# Substitutions in a minibinder against a plant cytochrome b5 domain protein

Our target was a cytochrome b5 heme-binding domain-containing protein from land plants. The site spanned several helices and their neighbouring loops, mixing aromatic and aliphatic side chains with charged ones.

Here is the target: MASIGDISAAQLSRYNGTNDALPILVAIRGKIYDVTSGKSFYGPGGSYAMFSGKDASRALAKMSTKQEDVVADLDGLTDKEIGVLDDWDRKFAAKYPVVGRVTDS

And here is the starting design, an 85-residue minibinder: MKELKKKFENMSLEERYEMLKKLSEKLGEDSIRPELKGDKIYVKFSNGNEATFNKKEKSELFAVLLMIYFFNRSDEEEFKEFFLQ

Here is the predicted structure of the unmutated complex.
């Protein structure tokens, strides 16, 4: 998928792997990654399915799979947690194409 | 990966702890530091955070295992070999 441009968090939620006609997308620090090639993790029933169609920034920073942490908000995170998030962002950028940005971040 | 999740969830608490200990040995204590105390597994992460997992929190613990592994590694077939040995 070449690019989807800038979309809202509400529009992003459609790309959660439940519709085979759509890619699977995860947002990190406002960037939208196409993680369709990783559908064994992000597709329905996958261990990271909770991240699909959502901004995973806080969850990745905290190394958390709790639903309450699958949000863009980074308030109160330590420097170590931000460092972890930046490492995740680099790993995603190495594996998955960026296809857009979230507009309401 | 669903097959491995089911295998992990069928493990006893002690077997799950041994898997985390194996991961700690592979990646180093700086990445993950598990302890088994009573009927709970305590996990200290590289960022200083700590979590606990009882016998019922099996899927949550497996998700954490994957997160730690893939934070440090990238090869899915390597993970399967690690898991099944």
């Amino acid at each position: 998928m070449a690019s989807i441009g800038d979309i809202s968090a509400a529009q992003l939620s459609r790309y959660n792997g439940t519709n085979d006609a759509l890619p699977i997308l995860v947002a990190i620090r406002g960037k939208i990654y196409d993680v369709t090639s990783g559908k064994s993790f992000y597709g329905p029933g996958g261990s990271y399915a909770m991240f699909s169609g959502k901004d995973a920034s806080r969850a990745l920073a905290k190394m958390s799979t709790k639903q309450e942490d699958v949000v863009a908000d980074l308030d109160g995170l330590t420097d170590k947690e931000i460092g972890v998030l930046d490492d995740w962002d680099r790993k995603f950028a190495a594996k998955y194409p960026v296809v857009g940005r979230v507009t309401d971040s | 990966m669903k097959e491995l999740k089911k295998k992990f969830e069928n493990m006893s608490l002690e077997e799950r702890y041994e898997m985390l200990k194996k991961l700690s040995e592979k990646l180093g204590e700086d990445s993950i530091r598990p302890e088994l105390k009573g009927d709970k597994i305590y996990v200290k992460f590289s960022n200083g955070n700590e979590a606990t997992f009882n016998k019922k929190e099996k899927s949550e613990l497996f998700a954490v295992l994957l997160m730690i592994y893939f934070f440090n590694r990238s090869d899915e077939e390597e993970f399967k070999e690690f898991f099944l040995q």

All the structures and binding outcomes you will meet were computed, and none was checked by experiment.

At the start, the binder's third helix laid Leu66, Met67, Phe70 and Phe71 across a target surface that included Phe41, Tyr48, Met63 and Trp88. Nearby, binder Asn47 and Asn49 hydrogen-bonded to the target's Ala61 backbone and Glu81, respectively. Each variant was made from, and compared with, the best design so far, which I'll call the working design.

## I68Y

We begin in the third helix with I68Y, which left predicted affinity about the same. Binder Ile68 had only grazed target Met63, whereas tyrosine rested against it. Elsewhere, binder Lys2 lost contact with target Gly45. The fuller contact brought no net benefit, and isoleucine stayed.

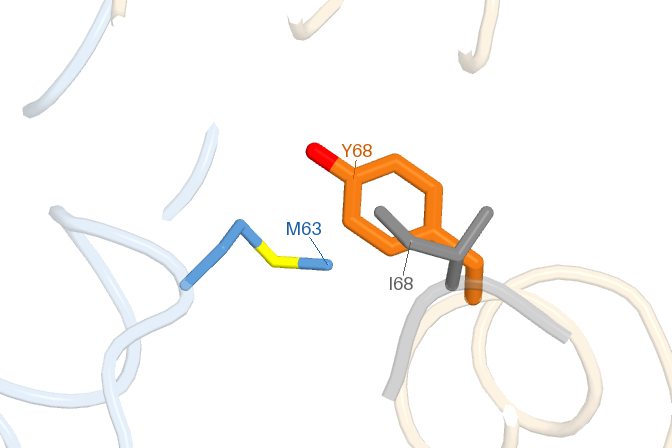
I68Y beside target Met63, with the old side chain in gray, the new one in orange and target residues in blue. Dashes in these pictures mark polar contacts in a single prediction; only those that persist from model to model count as bonds in the text.

## E76R

E76R, a charge reversal in the fourth helix, scored below the working design. Binder Glu76 had lain against target Phe41, but the variant could not be placed reliably on the target. A positive charge may be unwelcome near this site's lysines, though there were no trustworthy contacts to confirm that.

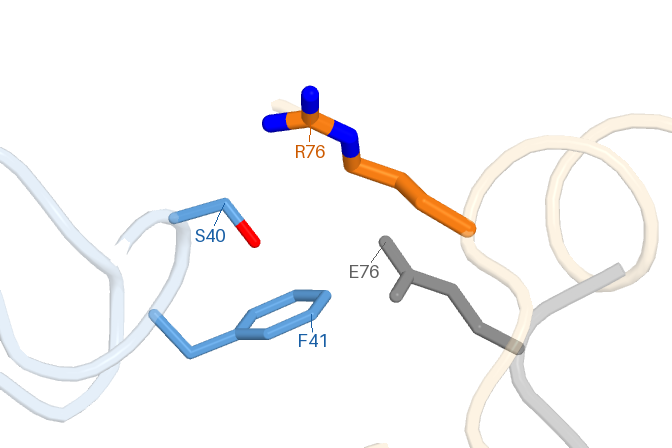
E76R with target Ser40 and Phe41.

## I68V

Trimming isoleucine by one carbon, I68V, was predicted to boost binding. Valine only brushed target Met63, just as isoleucine had, but binder Asn49 gained a hydrogen bond to the backbone of target Lys62. Perhaps the smaller side chain let neighbouring parts settle differently. This became the working design.

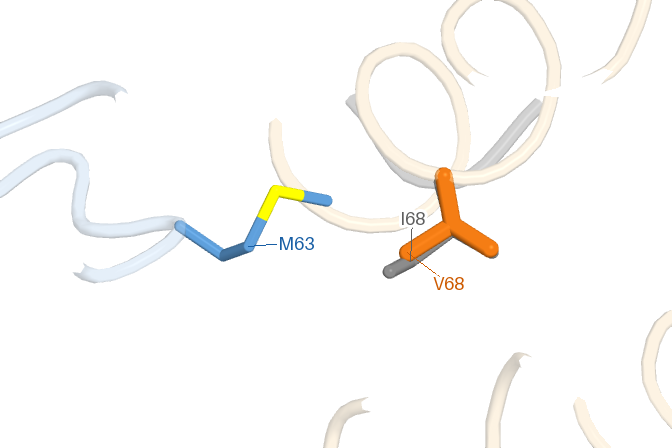
I68V next to target Met63.

## F70V

With F70V, in the third helix, predicted affinity was far lower. Binder Phe70 had pressed its ring against target Phe41. Valine lost that contact and merely skimmed target Lys91 and Lys95. A short, branched side chain probably could not supply the reach and surface of the ring.

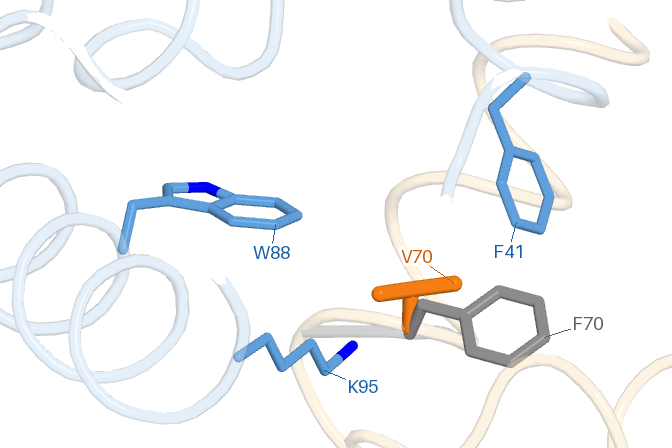
F70V among target Phe41, Trp88 and Lys95.

## N49R

In the third strand, N49R gave a poorer predicted binder. Asparagine's hydrogen bond to the target's Lys62 backbone gave way to one with the Met63 backbone, and arginine lay along target Lys62 and Ser64. It also brought its positive charge close to target Lys66, which may have offset the new contacts.

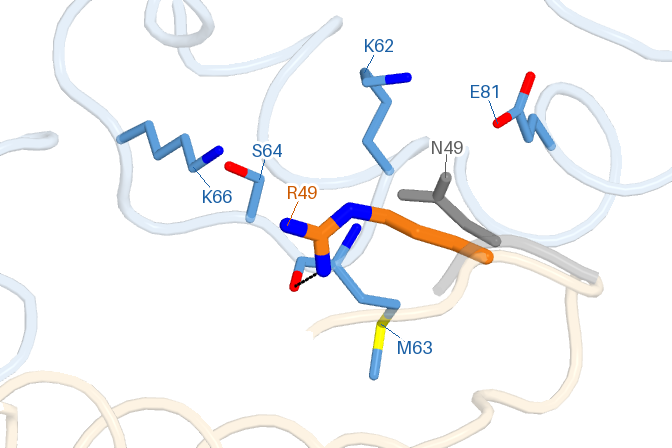
N49R with target Lys62, Met63, Ser64, Lys66 and Glu81.

## F71W

F71W enlarged a ring on the third helix and scored far below the working design. Like phenylalanine, tryptophan sat against target Val84, Asp87, Trp88 and Lys91, with its backbone hydrogen-bonded to Lys91. The contacts therefore did not explain the drop, although the larger ring may have fitted awkwardly.

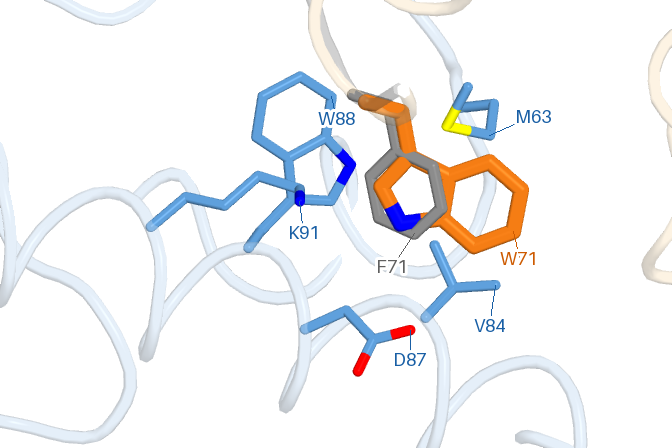
F71W amid target Met63, Val84, Asp87, Trp88 and Lys91.

## F45W

The same exchange in the second strand, F45W, was predicted to diminish binding. Either ring met target Met63. Binder Lys5 gained a hydrogen bond to the target's Gly45 backbone, while binder Asn47 lost its bond to the Ala61 backbone. The extra bulk may have nudged the adjoining binder loop.

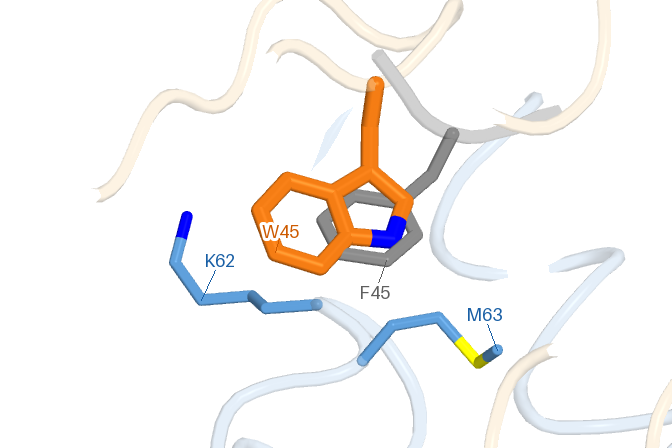
F45W beside target Lys62 and Met63.

## N49E

N49E put an acid in the third strand, and the result was a far poorer predicted binder. Asparagine had bonded to the backbone of target Lys62; with glutamate, no dependable model of the complex emerged. A carboxylate cannot donate a hydrogen bond as an amide can, and target Glu81 might also have repelled it.

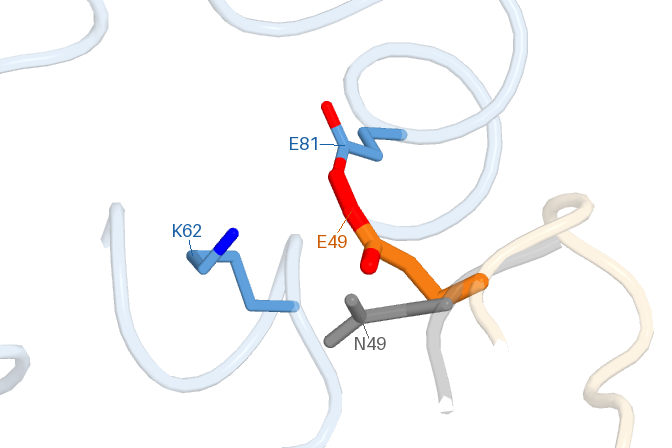
N49E with target Lys62 and Glu81.

## V68F

Back on the third helix, V68F lowered predicted affinity. Phenylalanine engaged target Met63 more fully than valine had. However, binder Phe45 lost its own contact with Met63, and binder Asn47 let go of the target's Ala61 backbone and Lys80. The ring seems to have gained its contact at its neighbours' expense.

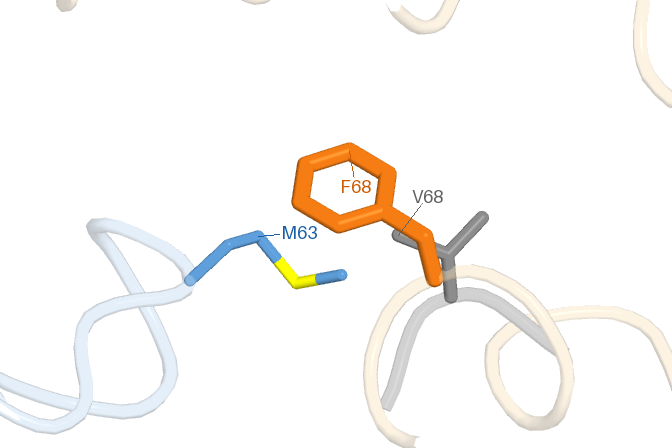
V68F alongside target Met63.

## N49Q

Lengthening the strand's amide by one carbon, N49Q, scored below the working design. Glutamine leaned on target Lys62 and hydrogen-bonded to Glu81, but lacked asparagine's bond to the Lys62 backbone. Since the chemical group was the same, I infer that length mattered here.

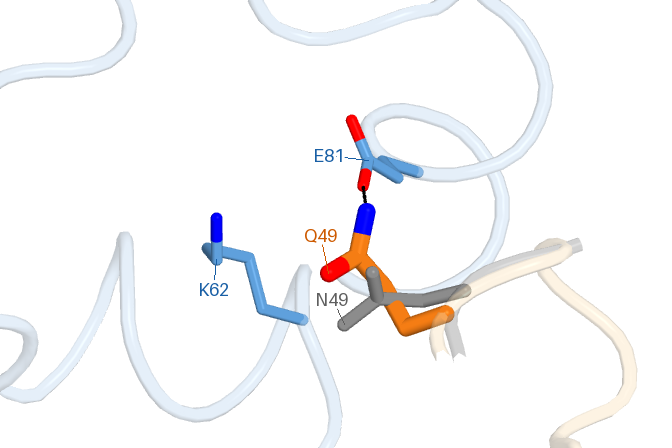
N49Q near target Lys62 and Glu81.

## L66P

L66P, within the third helix, made a poorer predicted binder. Proline kept leucine's contacts with target Phe41 and Tyr48, including the hydrogen bond from its backbone to Tyr48. Binder Met1 picked up target Ser40, binder Phe70 reached target Trp88, and binder Glu76 formed a salt bridge with target Lys95, while binder Asn47 lost target Lys80. Proline tends to strain helices, which may have outweighed the additions.

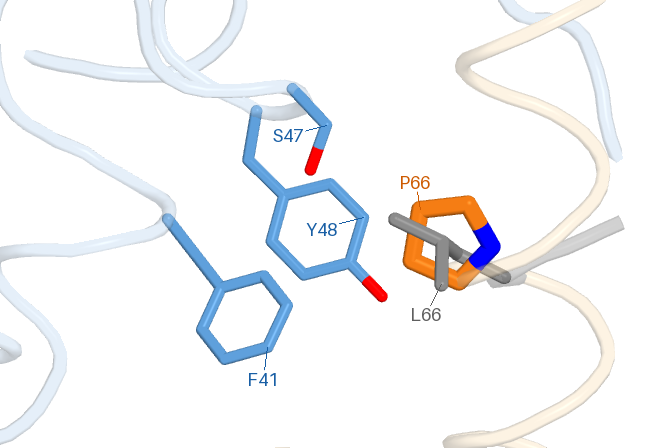
L66P with target Phe41, Ser47 and Tyr48.

## A63S

A63S added a hydroxyl to the same helix, and predicted affinity was higher. Alanine had made only glancing contact with target Ser47, Tyr48 and Thr65. Serine nestled against Ser47 and hydrogen-bonded to its backbone, so a small polar group apparently suited this target loop. The substitution joined I68V in the working design.

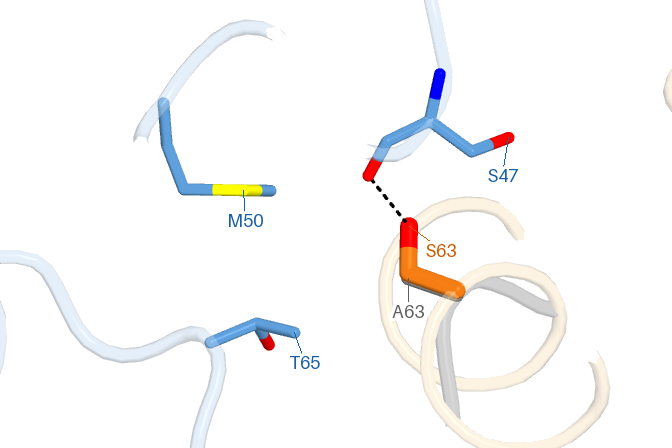
A63S among target Ser47, Met50 and Thr65.

## F70M

Exchanging a helix ring for a flexible chain, F70M, was predicted to diminish binding. Methionine gave up target Phe41 and only brushed Tyr48, Trp88 and Lys91. New contacts from binder Ser63 to target Thr65, and from binder Val68 and Phe71 to target Met63, did not compensate. As with valine, losing the aromatic pairing was the likely cost.

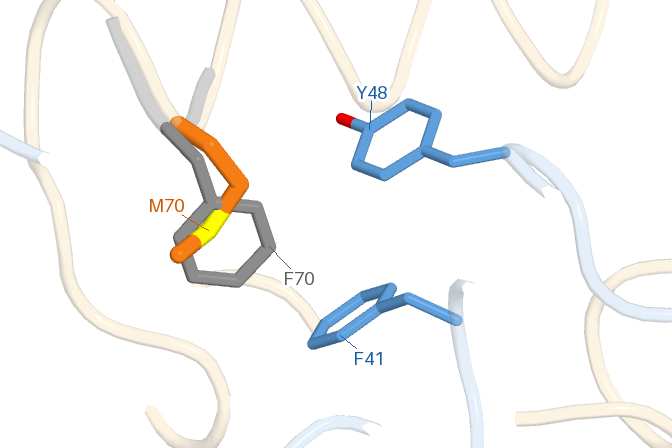
F70M beside target Phe41 and Tyr48.

## N47Y

In the loop between the binder's second and third strands, N47Y scored below the working design. Asparagine had bonded to the target's Ala61 backbone and lain against Lys80, Glu81 and Val84. Tyrosine kept only Val84, although binder Phe71 gained target Met63. The rigid ring probably could not follow this surface.

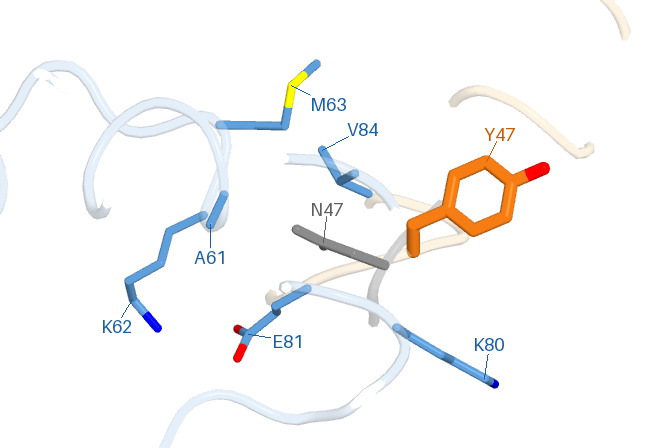
N47Y with target Ala61, Lys62, Met63, Lys80, Glu81 and Val84.

## F71E

With F71E, on the third helix, predicted affinity fell sharply. Phenylalanine had sat among target Val84, Asp87, Trp88 and Lys91, whereas the variant's position on the target was uncertain. Presumably a charge was costly in that largely nonpolar contact, especially beside the acidic Asp87.

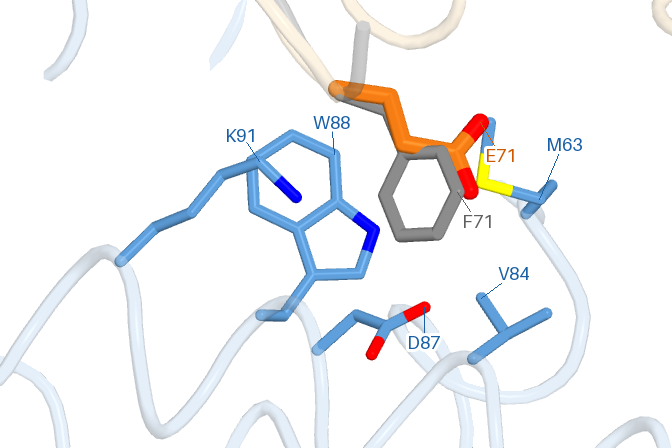
F71E amid target Met63, Val84, Asp87, Trp88 and Lys91.

## N47Q

N47Q lengthened the loop's amide and gave a better predicted binder. Glutamine preserved the bond to the target's Ala61 backbone and the contacts with Lys80, Glu81 and Val84, and added a bond to the Lys62 backbone. That bond may have helped, or a longer, flexible chain may simply have fitted better. The substitution was carried forward.

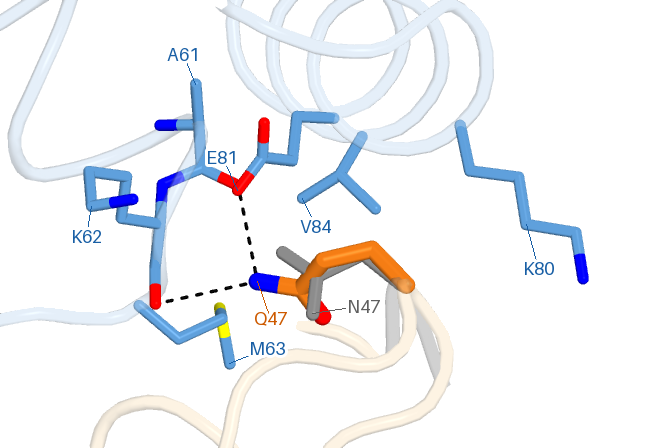
N47Q among target Ala61, Lys62, Met63, Lys80, Glu81 and Val84.

## E60K

Reversing a charge early in the third helix, E60K, scored far below the working design. Binder Glu60 had scarcely met target Thr65, yet with lysine no reliable bound arrangement was found. So light a contact did not explain the result; repulsion from target Lys66 is one possibility.

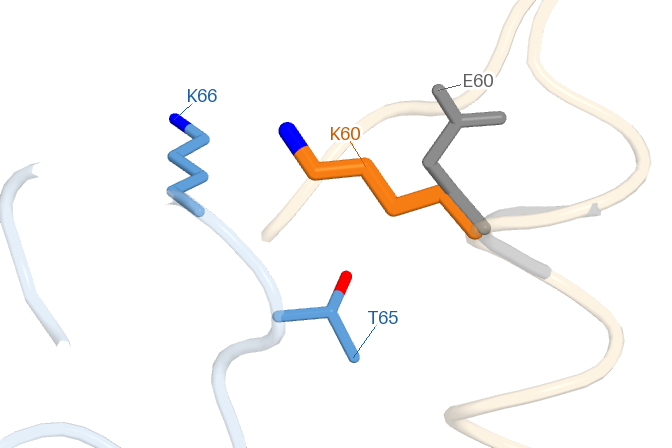
E60K laid onto the earlier design's pose, with target Thr65 and Lys66.

## Q47M

Q47M, in the binder loop, scored about level with the working design. Methionine lost glutamine's bonds to the target's Ala61 and Lys62 backbone but kept Lys80, Glu81 and Val84. Both it and binder Phe71 gained contact with target Met63. Nonpolar contact could apparently stand in for hydrogen bonding, given similar length and flexibility. Glutamine stayed.

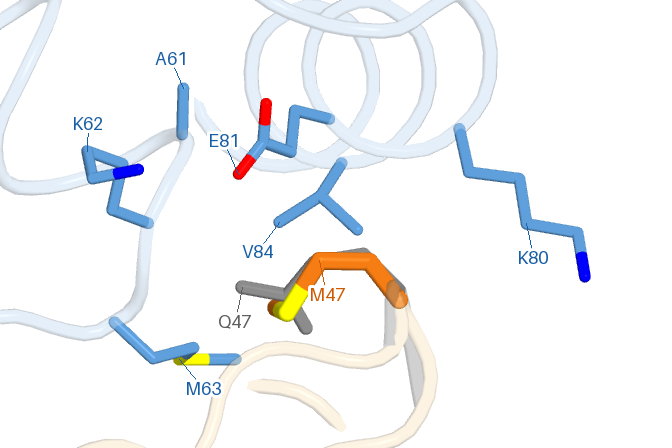
Q47M with target Ala61, Lys62, Met63, Lys80, Glu81 and Val84.

## N49K

In the third strand, N49K was predicted to diminish binding greatly. In this working design, asparagine bonded to the target's Lys62 backbone and to Glu81; lysine kept only the former. Binder Gln47 also lost target Lys80 and its bonds to Ala61 and Lys62. Binder Lys2 gained target Gly45 and binder Glu76 bonded to target Ser40, but the disturbance around the loop probably counted for more.

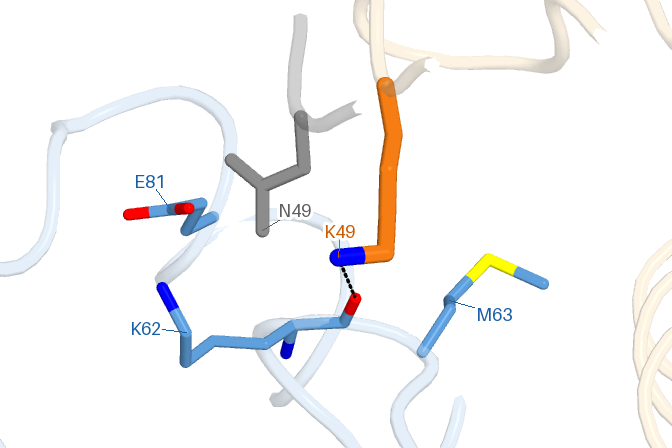
N49K beside target Lys62, Met63 and Glu81.

## I68V, A63S and N47Q together

The best design overall carried these three substitutions and was a far better predicted binder than the start.

Here is its sequence: MKELKKKFENMSLEERYEMLKKLSEKLGEDSIRPELKGDKIYVKFSQGNEATFNKKEKSELFSVLLMVYFFNRSDEEEFKEFFLQ

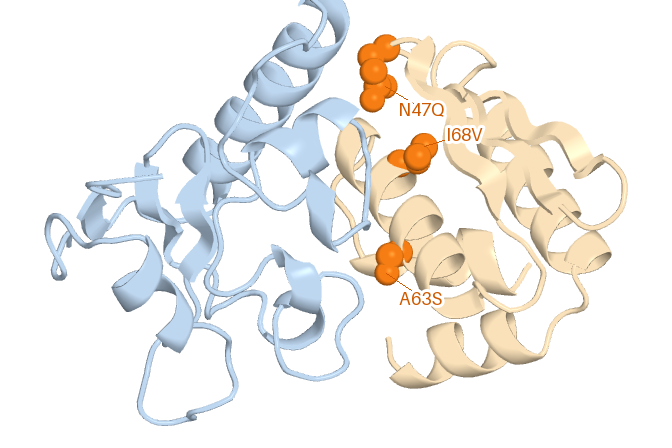
The whole final complex, with the target in pale blue, the binder in pale orange and the I68V, A63S and N47Q side chains as orange spheres.

So what did this target want? The predictions favored a hydrophobic helix face, with binder Leu66 and Met67 against target Tyr48, binder Phe70 against target Phe41, and binder Phe71 against target Val84 and Trp88. Phenylalanine outscored every replacement tried at 70 and 71. Beside that face, small residues did best: serine at 63, bonding to the target's Ser47 backbone, and valine at 68.

Away from the helix, the predictions favored a flexible, uncharged chain at binder position 47, either glutamine or methionine, and the short amide of asparagine at 49. They argued against proline at 66, tryptophan at 45 or 71, rings at 47 or 68, a charge at 71, longer or charged residues at 49, and turning binder Glu60 or Glu76 positive.